Researcher: The target, a SnoaL-like protein from an unclassified Aquimarina, has this sequence, possibly a single domain: MKKKPQEVFEDHLKAIEALNPIAVMDNYAADALFVTPEGTYKGKKEILKFYKKILPKLKNFDAKSIRQSMCSNIINLIWFVKNRNVETDIYIIINEKIQYQRCSGIIK

The starting binder is a nanobody: EVQLVESGGGVVQPGGSLRLSCAASGSIASDNLMAWYRQAPGKQRELVALIFTTGITLSADSVKGRFTISRVNAKDTVYLQMNSLRPEDTALYYCYMKDLDGILLPHYWGQGTLVTVSS

Predicted complex (target, then binder):
């Protein structure tokens, strides 16, 4: 049975919570694009490098989802990092994979 | 607020072509994406193609090689060139825009334009 965009996104969040970069990559398309204020990560290899750096830092942060909304295959996550940052991310899911992601934020 | 107006729908034979247009007006964010979605009778609305102000595009596999999305940023207008049309492309086609500036990232829908592909 085909995974709905919401289910793909929920699996993504679980993999992030588990701090498991391999599980995180399972939800990305091979040619996915991840746009950040500091630059763009193109494809699974570059996105994996990003998550290998970020996941250990997430252990030390108390991050909370504030709002999650979805329109068809586009998911907008507004989330909070303790002490400061409201961040907004967009995920575009195509063929059961994250094809495009954009974040507004920088983890200090 | 943003208003989206679609045009270009119609009836066409299998193998034919159509070009859809969608003009946006109002308070348009400089960083945005525009897209075409479609809804066939009895089915859920699905992405056809989308395009960012930067020119990056994404398409559903079912239309790759047949449909081309493009935009003219100065006119806030998105186009969908539909070639090699098939009966399964019959649907109400909706224009979509999402702001990408700031935190809230609001989105907007057009009212749709009908495409019918029949022999």
């Amino acid at each position: 049975m085909k995974k709905k965009p919401q289910e793909v996104f929920e699996d993504h969040l679980k993999a992030i919570e588990a701090l498991n970069p391999i599980a995180v990559m399972d939800n990305y398309a091979a040619d996915a694009l991840f746009v950040t204020p500091e630059g763009t990560y193109k494809g699974k290899k570059e996105i994996l490098k990003f998550y290998k750096k970020i996941l250990p830092k997430l252990k030390n942060f108390d991050a909370k989802s504030i709002r999650q909304s979805m329109c068809s295959n586009i998911i907008n996550l507004i989330w909070f990092v303790k002490n400061r940052n409201v961040e907004t991310d967009i995920y575009i899911i195509i063929n059961e994979k994250i094809q495009y992601q954009r974040c507004s934020g920088i983890i200090k | 607020e943003v208003q989206l107006v679609e045009s270009g729908g119609g009836v066409v034979q299998p193998g034919g072509s159509l070009r859809l247009s969608c003009a946006a007006s109002g308070s348009i964010a400089s960083d945005n994406l525009m897209a075409w979605y479609r809804q066939a009778p009895g089915k859920q609305r699905e992405l056809v193609a989308l395009i960012f102000t930067t020119g990056i595009t994404l398409s559903a596999d079912s239309v790759k090689g047949r449909f081309t999305i493009s935009r003219v940023n100065a006119k806030d207008t998105v186009y969908l060139q539909m070639n090699s049309l098939r009966p399964e492309d019959t649907a109400l086609y909706y224009c979509y825009m999402k702001d990408l500036d700031g935190i809230l990232l609001p989105h907007y829908w057009g009212q749709g334009t009908l495409v019918t592909v029949s022999s």

Where do they meet?

Modeller: Mostly on the target's strands, where hydrophobic Ile74, Ile78, Ile90, Ile92 and Ile94 lie near Tyr100 and Arg102. The binder uses all three CDRs and some framework. Numbering runs sequentially along each chain, with no antibody scheme. Every structure and binding outcome here is a model's prediction, not a measurement.

Researcher: What does K98V do in the binder's CDR3?

Modeller: It is superior to the start by the score, and is carried forward. Lys98 lies against the target's Ile74 and Ile90, while Val98 meets Met70 instead, and several neighbouring contacts shift. The likely gain comes from removing a charge from hydrophobic surroundings, where giving up water is costly.

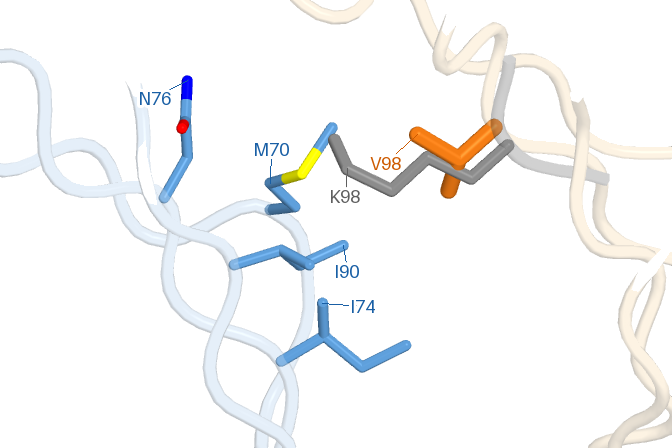
K98V with the target's Met70, Ile74 and Ile90; close-ups show the old side chain gray, the new one orange and target residues blue. Only one of the repeated predictions is pictured each time, with dashes for its possible hydrogen bonds; the text follows the consensus of the predictions, so the two can differ.

Researcher: And L50R, in CDR2?

Modeller: By the score it is far inferior to the best design so far, and is dropped. Leu50 rests against the target's Ile92. With arginine the model finds no reliable binding arrangement, plausibly because a long, charged side chain cannot settle on that nonpolar surface.

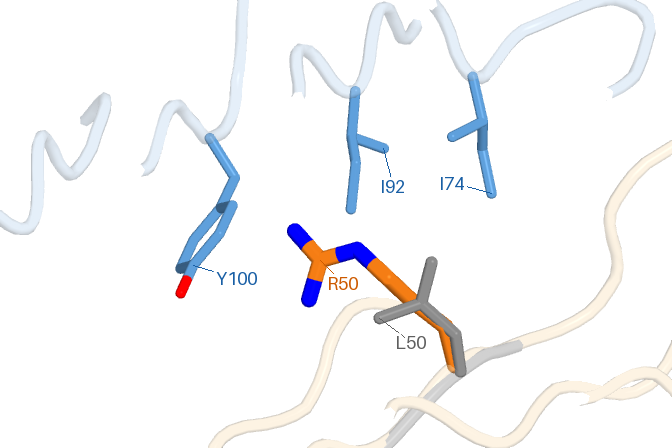
L50R, laid onto the earlier design's pose, with the target's Ile74, Ile92 and Tyr100.

Researcher: How does V98R fare?

Modeller: It too is far inferior, so valine stays. Val98 touches the target's Met70, but with arginine the whole complex becomes uncertain. Arginine restores the charge lysine had and adds a bulkier end, which suggests this spot prefers something compact and nonpolar.

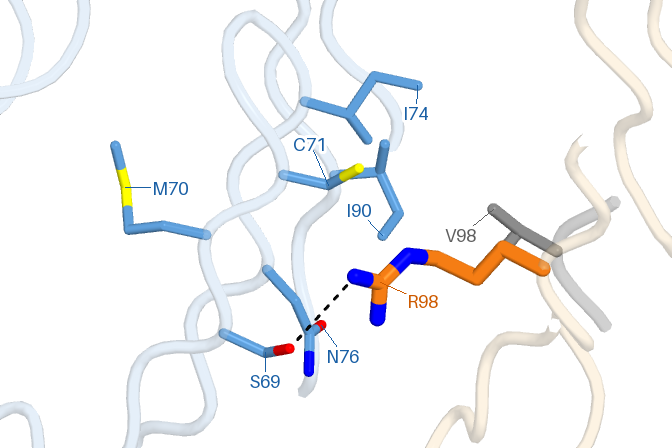
V98R with the target's Met70, Ile74 and Ile90.

Researcher: What about I56V in CDR2?

Modeller: The score puts it inferior to the best design so far. Ile56 sits against the target's Leu33, whereas valine, one carbon smaller, only grazes it. That extra reach seems to matter, and isoleucine is retained.

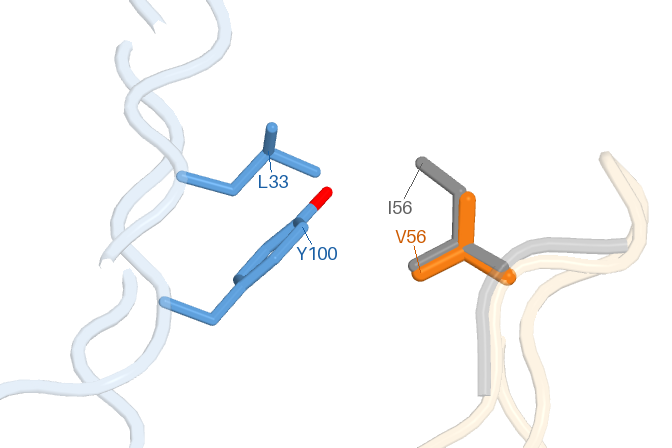
I56V with the target's Leu33 and Tyr100.

Researcher: Y96F, at the base of CDR3?

Modeller: The two designs are about level by the score, and tyrosine remains. Either ring lies against the target's Cys71, so the hydroxyl that phenylalanine lacks appears to contribute little.

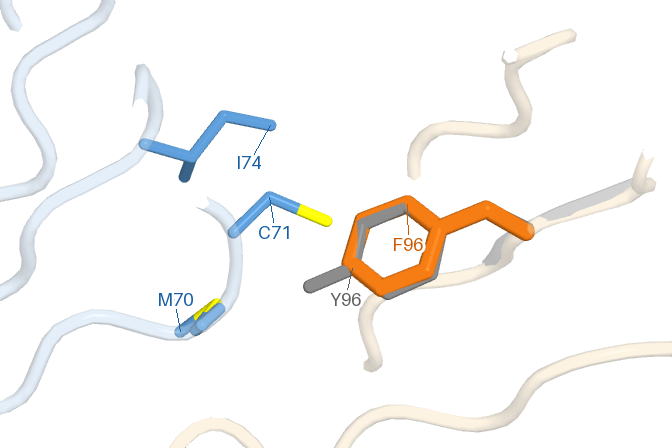
Y96F with the target's Met70, Cys71 and Ile74.

Researcher: What happens with F52Q in CDR2?

Modeller: That design is far inferior by the score and is set aside. Phe52 contacts the target's Ile92 and Tyr100, while the glutamine version cannot be placed with confidence. A polar amide is probably a poor partner for those largely nonpolar side chains.

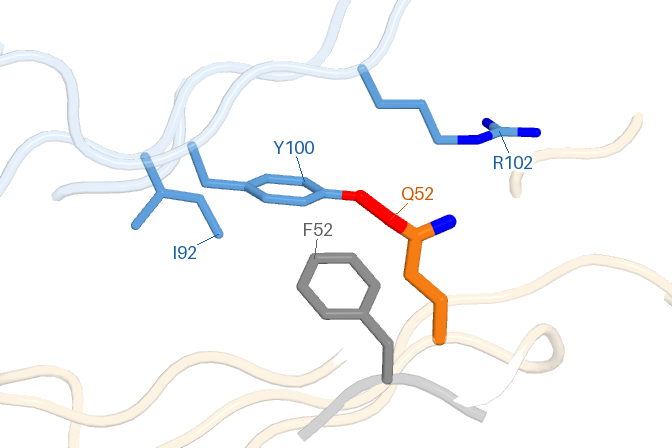
F52Q with the target's Ile92, Tyr100 and Arg102.

Researcher: And L100W in CDR3?

Modeller: Far inferior to the best design so far, so it is not kept. The binder's Leu100 leans on the target's Arg102 and hydrogen-bonds to it through the backbone. Tryptophan leaves the binding geometry unresolved, perhaps because its double ring is too large there.

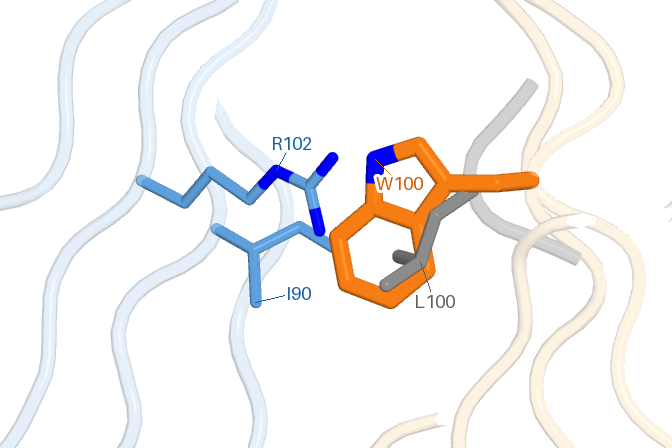
L100W with the target's Ile90 and Arg102.

Researcher: Suppose F52W is combined with L105H in CDR3?

Modeller: By the score the pair is far inferior, and neither mutation is adopted. Phe52 contacts the target's Ile92 and Tyr100, and Leu105 spans its Met70, Asn76 and Ile90. The variant gives no trustworthy complex. Added bulk at 52 or added polarity at 105 could be responsible, but this design cannot separate them.

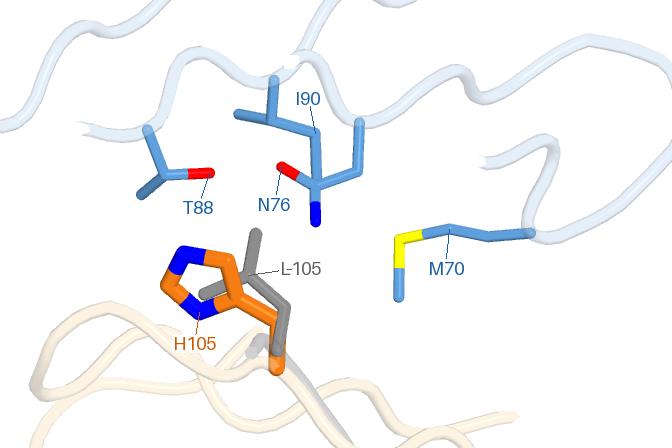
L105H, laid onto the earlier design's pose, with the target's Met70, Asn76 and Ile90.

Researcher: Then F52W alone?

Modeller: Again far inferior, and discarded. The model cannot position this binder reliably either, so tryptophan may be too big for the space by the target's Ile92 and Tyr100. It is enough to explain the pair's result, leaving the effect of L105H unknown.

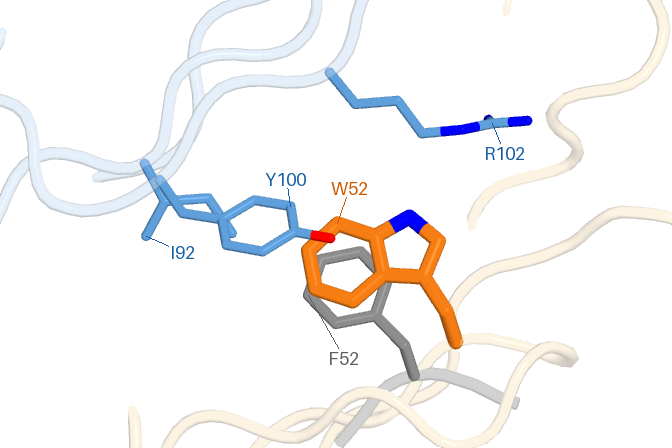
F52W with the target's Ile92, Tyr100 and Arg102.

Researcher: What does L58S do in CDR2?

Modeller: It comes out inferior by the score, so leucine stays. Leu58 covers the target's Ile92, Ile94 and Gln99, while serine only brushes the last two. The binder's Ser59 and Asp61 gain backbone hydrogen bonds to the target's Asn95, but its Tyr37 loses a bond to Asn73. The new polar contacts apparently do not repay the losses.

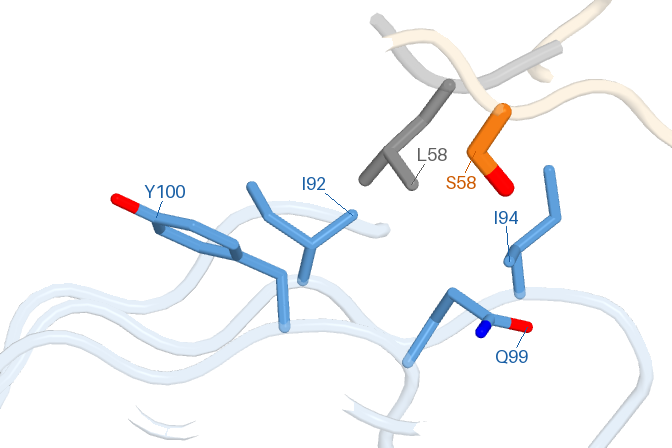
L58S with the target's Ile92, Ile94 and Gln99.

Researcher: How about D31W in CDR1 together with I103S in CDR3?

Modeller: This design is far inferior to the best design so far, and both mutations are dropped. Asp31 forms a salt bridge with the target's Arg102. Ile103 contacts its Ile78, Val86, Glu87 and Thr88, with a backbone hydrogen bond to Thr88. Neither replacement keeps a lasting contact. A charge pair and a hydrophobic anchor vanish together, so their shares of the loss are unknown.

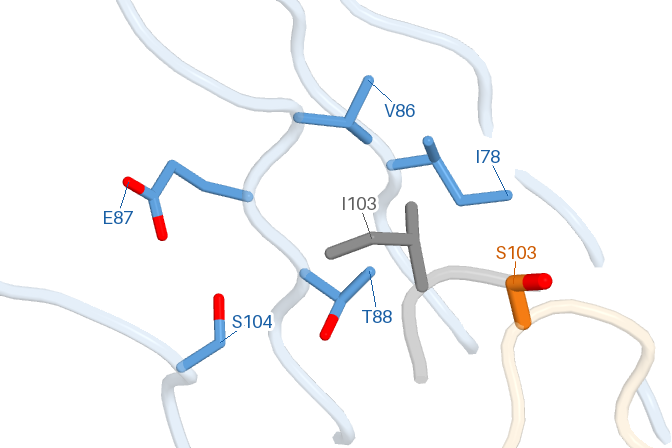
I103S with the target's Ile78, Val86, Glu87 and Thr88.

Researcher: And L100Q?

Modeller: The score rates it far inferior, and leucine is retained. Where the binder's Leu100 lies against the target's Arg102, glutamine yields no dependable complex. It has the same backbone for hydrogen bonding and is close in size, so nonpolar character probably matters as well as fit.

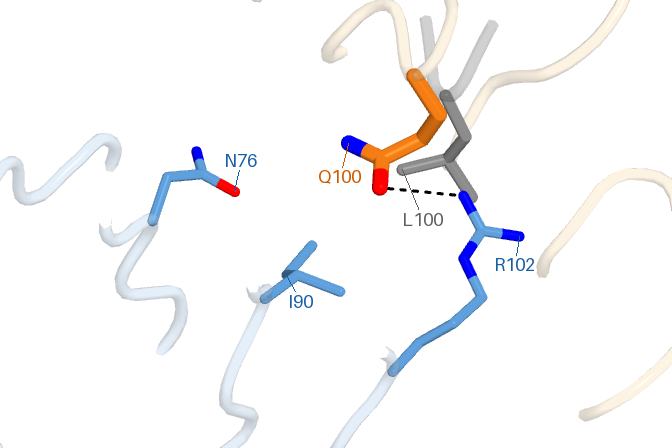
L100Q with the target's Asn76, Ile90 and Arg102.

Researcher: What about L104I with H107D, both in CDR3?

Modeller: Together they are superior by the score, and this becomes the best design so far. Leu104 skims the target's Gln68 and Ile78, and isoleucine adds only a light touch on Asn76. His107 rests on the target's Met70 and hydrogen-bonds to its backbone, whereas aspartate hardly reaches it. The binder's Leu105 gains a backbone hydrogen bond to Gln68, while its Leu100 loses the one to Arg102. These contacts do not clearly explain the gain, and neither mutation can take the credit alone.

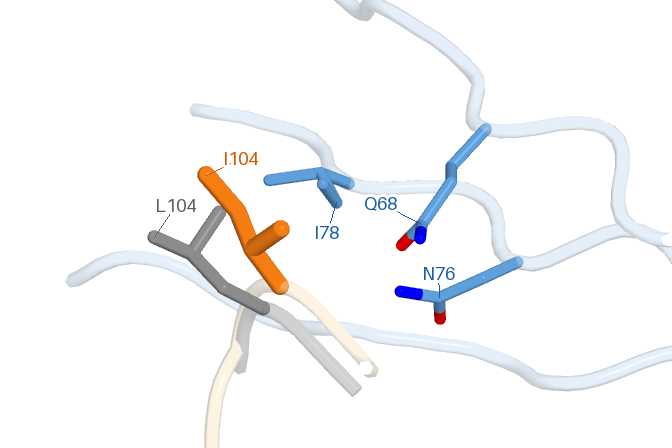
L104I with the target's Gln68, Asn76 and Ile78.

Researcher: How do F52D and I56L fare together?

Modeller: They are far inferior to the best design so far and are not carried forward. Phe52 contacts the target's Ile92 and Tyr100, and Ile56 its Leu33 and Tyr100. With both changed, the model cannot settle on a complex. A charge at 52 is the likelier problem, given the glutamine result, but I56L is not isolated.

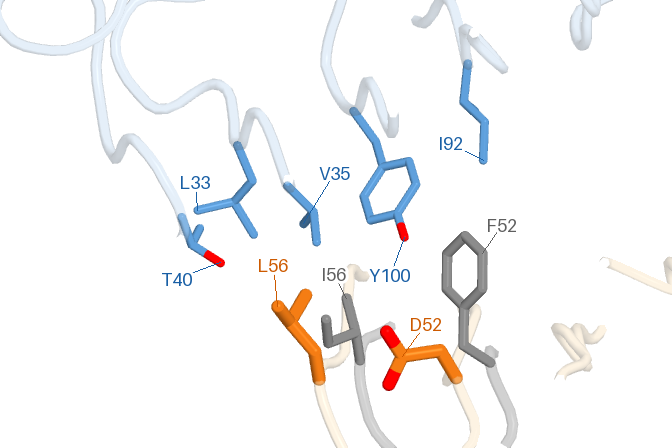
I56L and F52D with the target's Leu33, Ile92 and Tyr100.

Researcher: What does L100F do?

Modeller: It is inferior by the score, so leucine stays. Phenylalanine keeps the contact with the target's Arg102 and adds Ile90, but the binder's Ile56 loses touch with the target's Tyr100. Taken with tryptophan and glutamine, this suggests a position suited to a nonpolar side chain of about leucine's size.

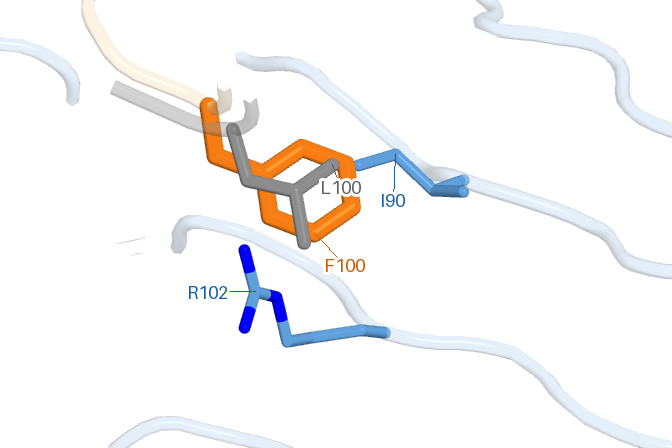
L100F with the target's Ile90 and Arg102.

Researcher: And L50I with I56D?

Modeller: By the score that combination is far inferior, and it is dropped. Ile50 keeps leucine's contact with the target's Ile92 and adds Ile74, but Asp56 no longer holds the target's Leu33 or Tyr100. The binder's Tyr37 and Ile103 also lose hydrogen bonds. Putting a charge in place of a hydrophobic contact is the likely cost, though L50I cannot be judged separately.

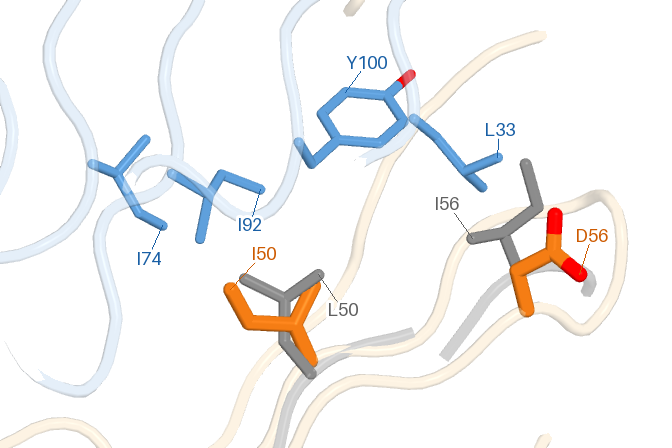
L50I and I56D with the target's Leu33, Ile74, Ile92 and Tyr100.

Researcher: What happens with F52L?

Modeller: It is superior to the best design so far by the score, and is kept. Leucine retains phenylalanine's contact with the target's Tyr100 but gives up Ile92. The binder's Leu33 and Leu50 now reach the target's Ile74, and its Leu47 meets Asn73, although Ile56 and Leu58 each lose a contact. A smaller side chain that is still hydrophobic may let its neighbours settle closer, which fits the poor results with bulkier or polar replacements.

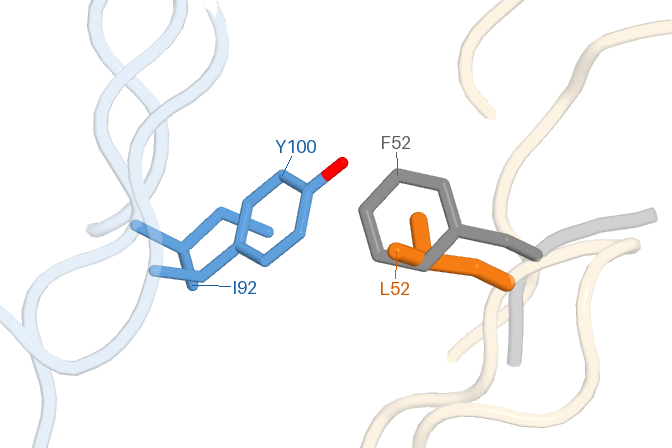
F52L with the target's Ile92 and Tyr100.

Researcher: Which design is best overall?

Modeller: The one carrying F52L, K98V, L104I and H107D. It is far superior to the start by the score, and its interface is predicted with confidence.

Its sequence is: EVQLVESGGGVVQPGGSLRLSCAASGSIASDNLMAWYRQAPGKQRELVALILTTGITLSADSVKGRFTISRVNAKDTVYLQMNSLRPEDTALYYCYMVDLDGIILPDYWGQGTLVTVSS

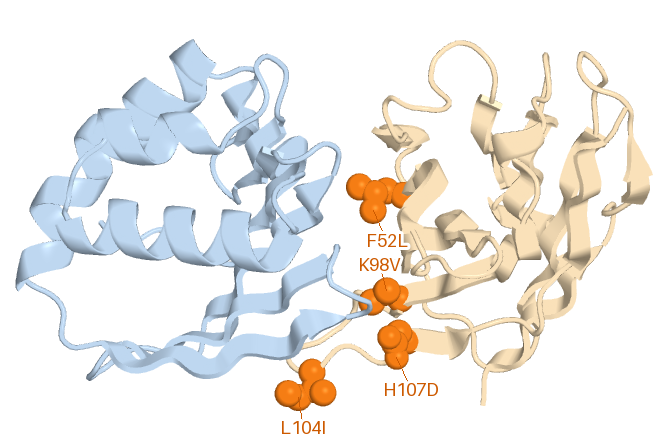
The whole final complex, with the target pale blue, the binder pale orange and the side chains that differ from the start as orange spheres.

Researcher: So what does this target want from a binder?

Modeller: The predictions favor well-fitted aliphatic side chains across its strands. In CDR2, that means Leu50 on the target's Ile74 and Ile92, Leu52 on its Tyr100, Ile56 on its Leu33, and Leu58 on its Ile92 and Gln99. In CDR3, they favor compact valine at 98 against the target's Met70, and leucine at 100 even though it makes no clear contact in the final model.

The binder's Ile103 and Leu105 add hydrophobic contacts and backbone hydrogen bonds, and its Asp31 pairs with the target's Arg102, but none of the three is varied alone. Ile104 and Asp107 are favored only as a pair. From the framework, Tyr37 and Asp61 hydrogen-bond to the target's Asn73 and Asn95, while either tyrosine or phenylalanine serves at 96.

The predictions argue against positive charge at binder positions 50 and 98, glutamine or tryptophan at 52 and 100, and shorter side chains at 56 and 58. They favor a nonpolar contact surface, with each side chain just large enough to reach its partner.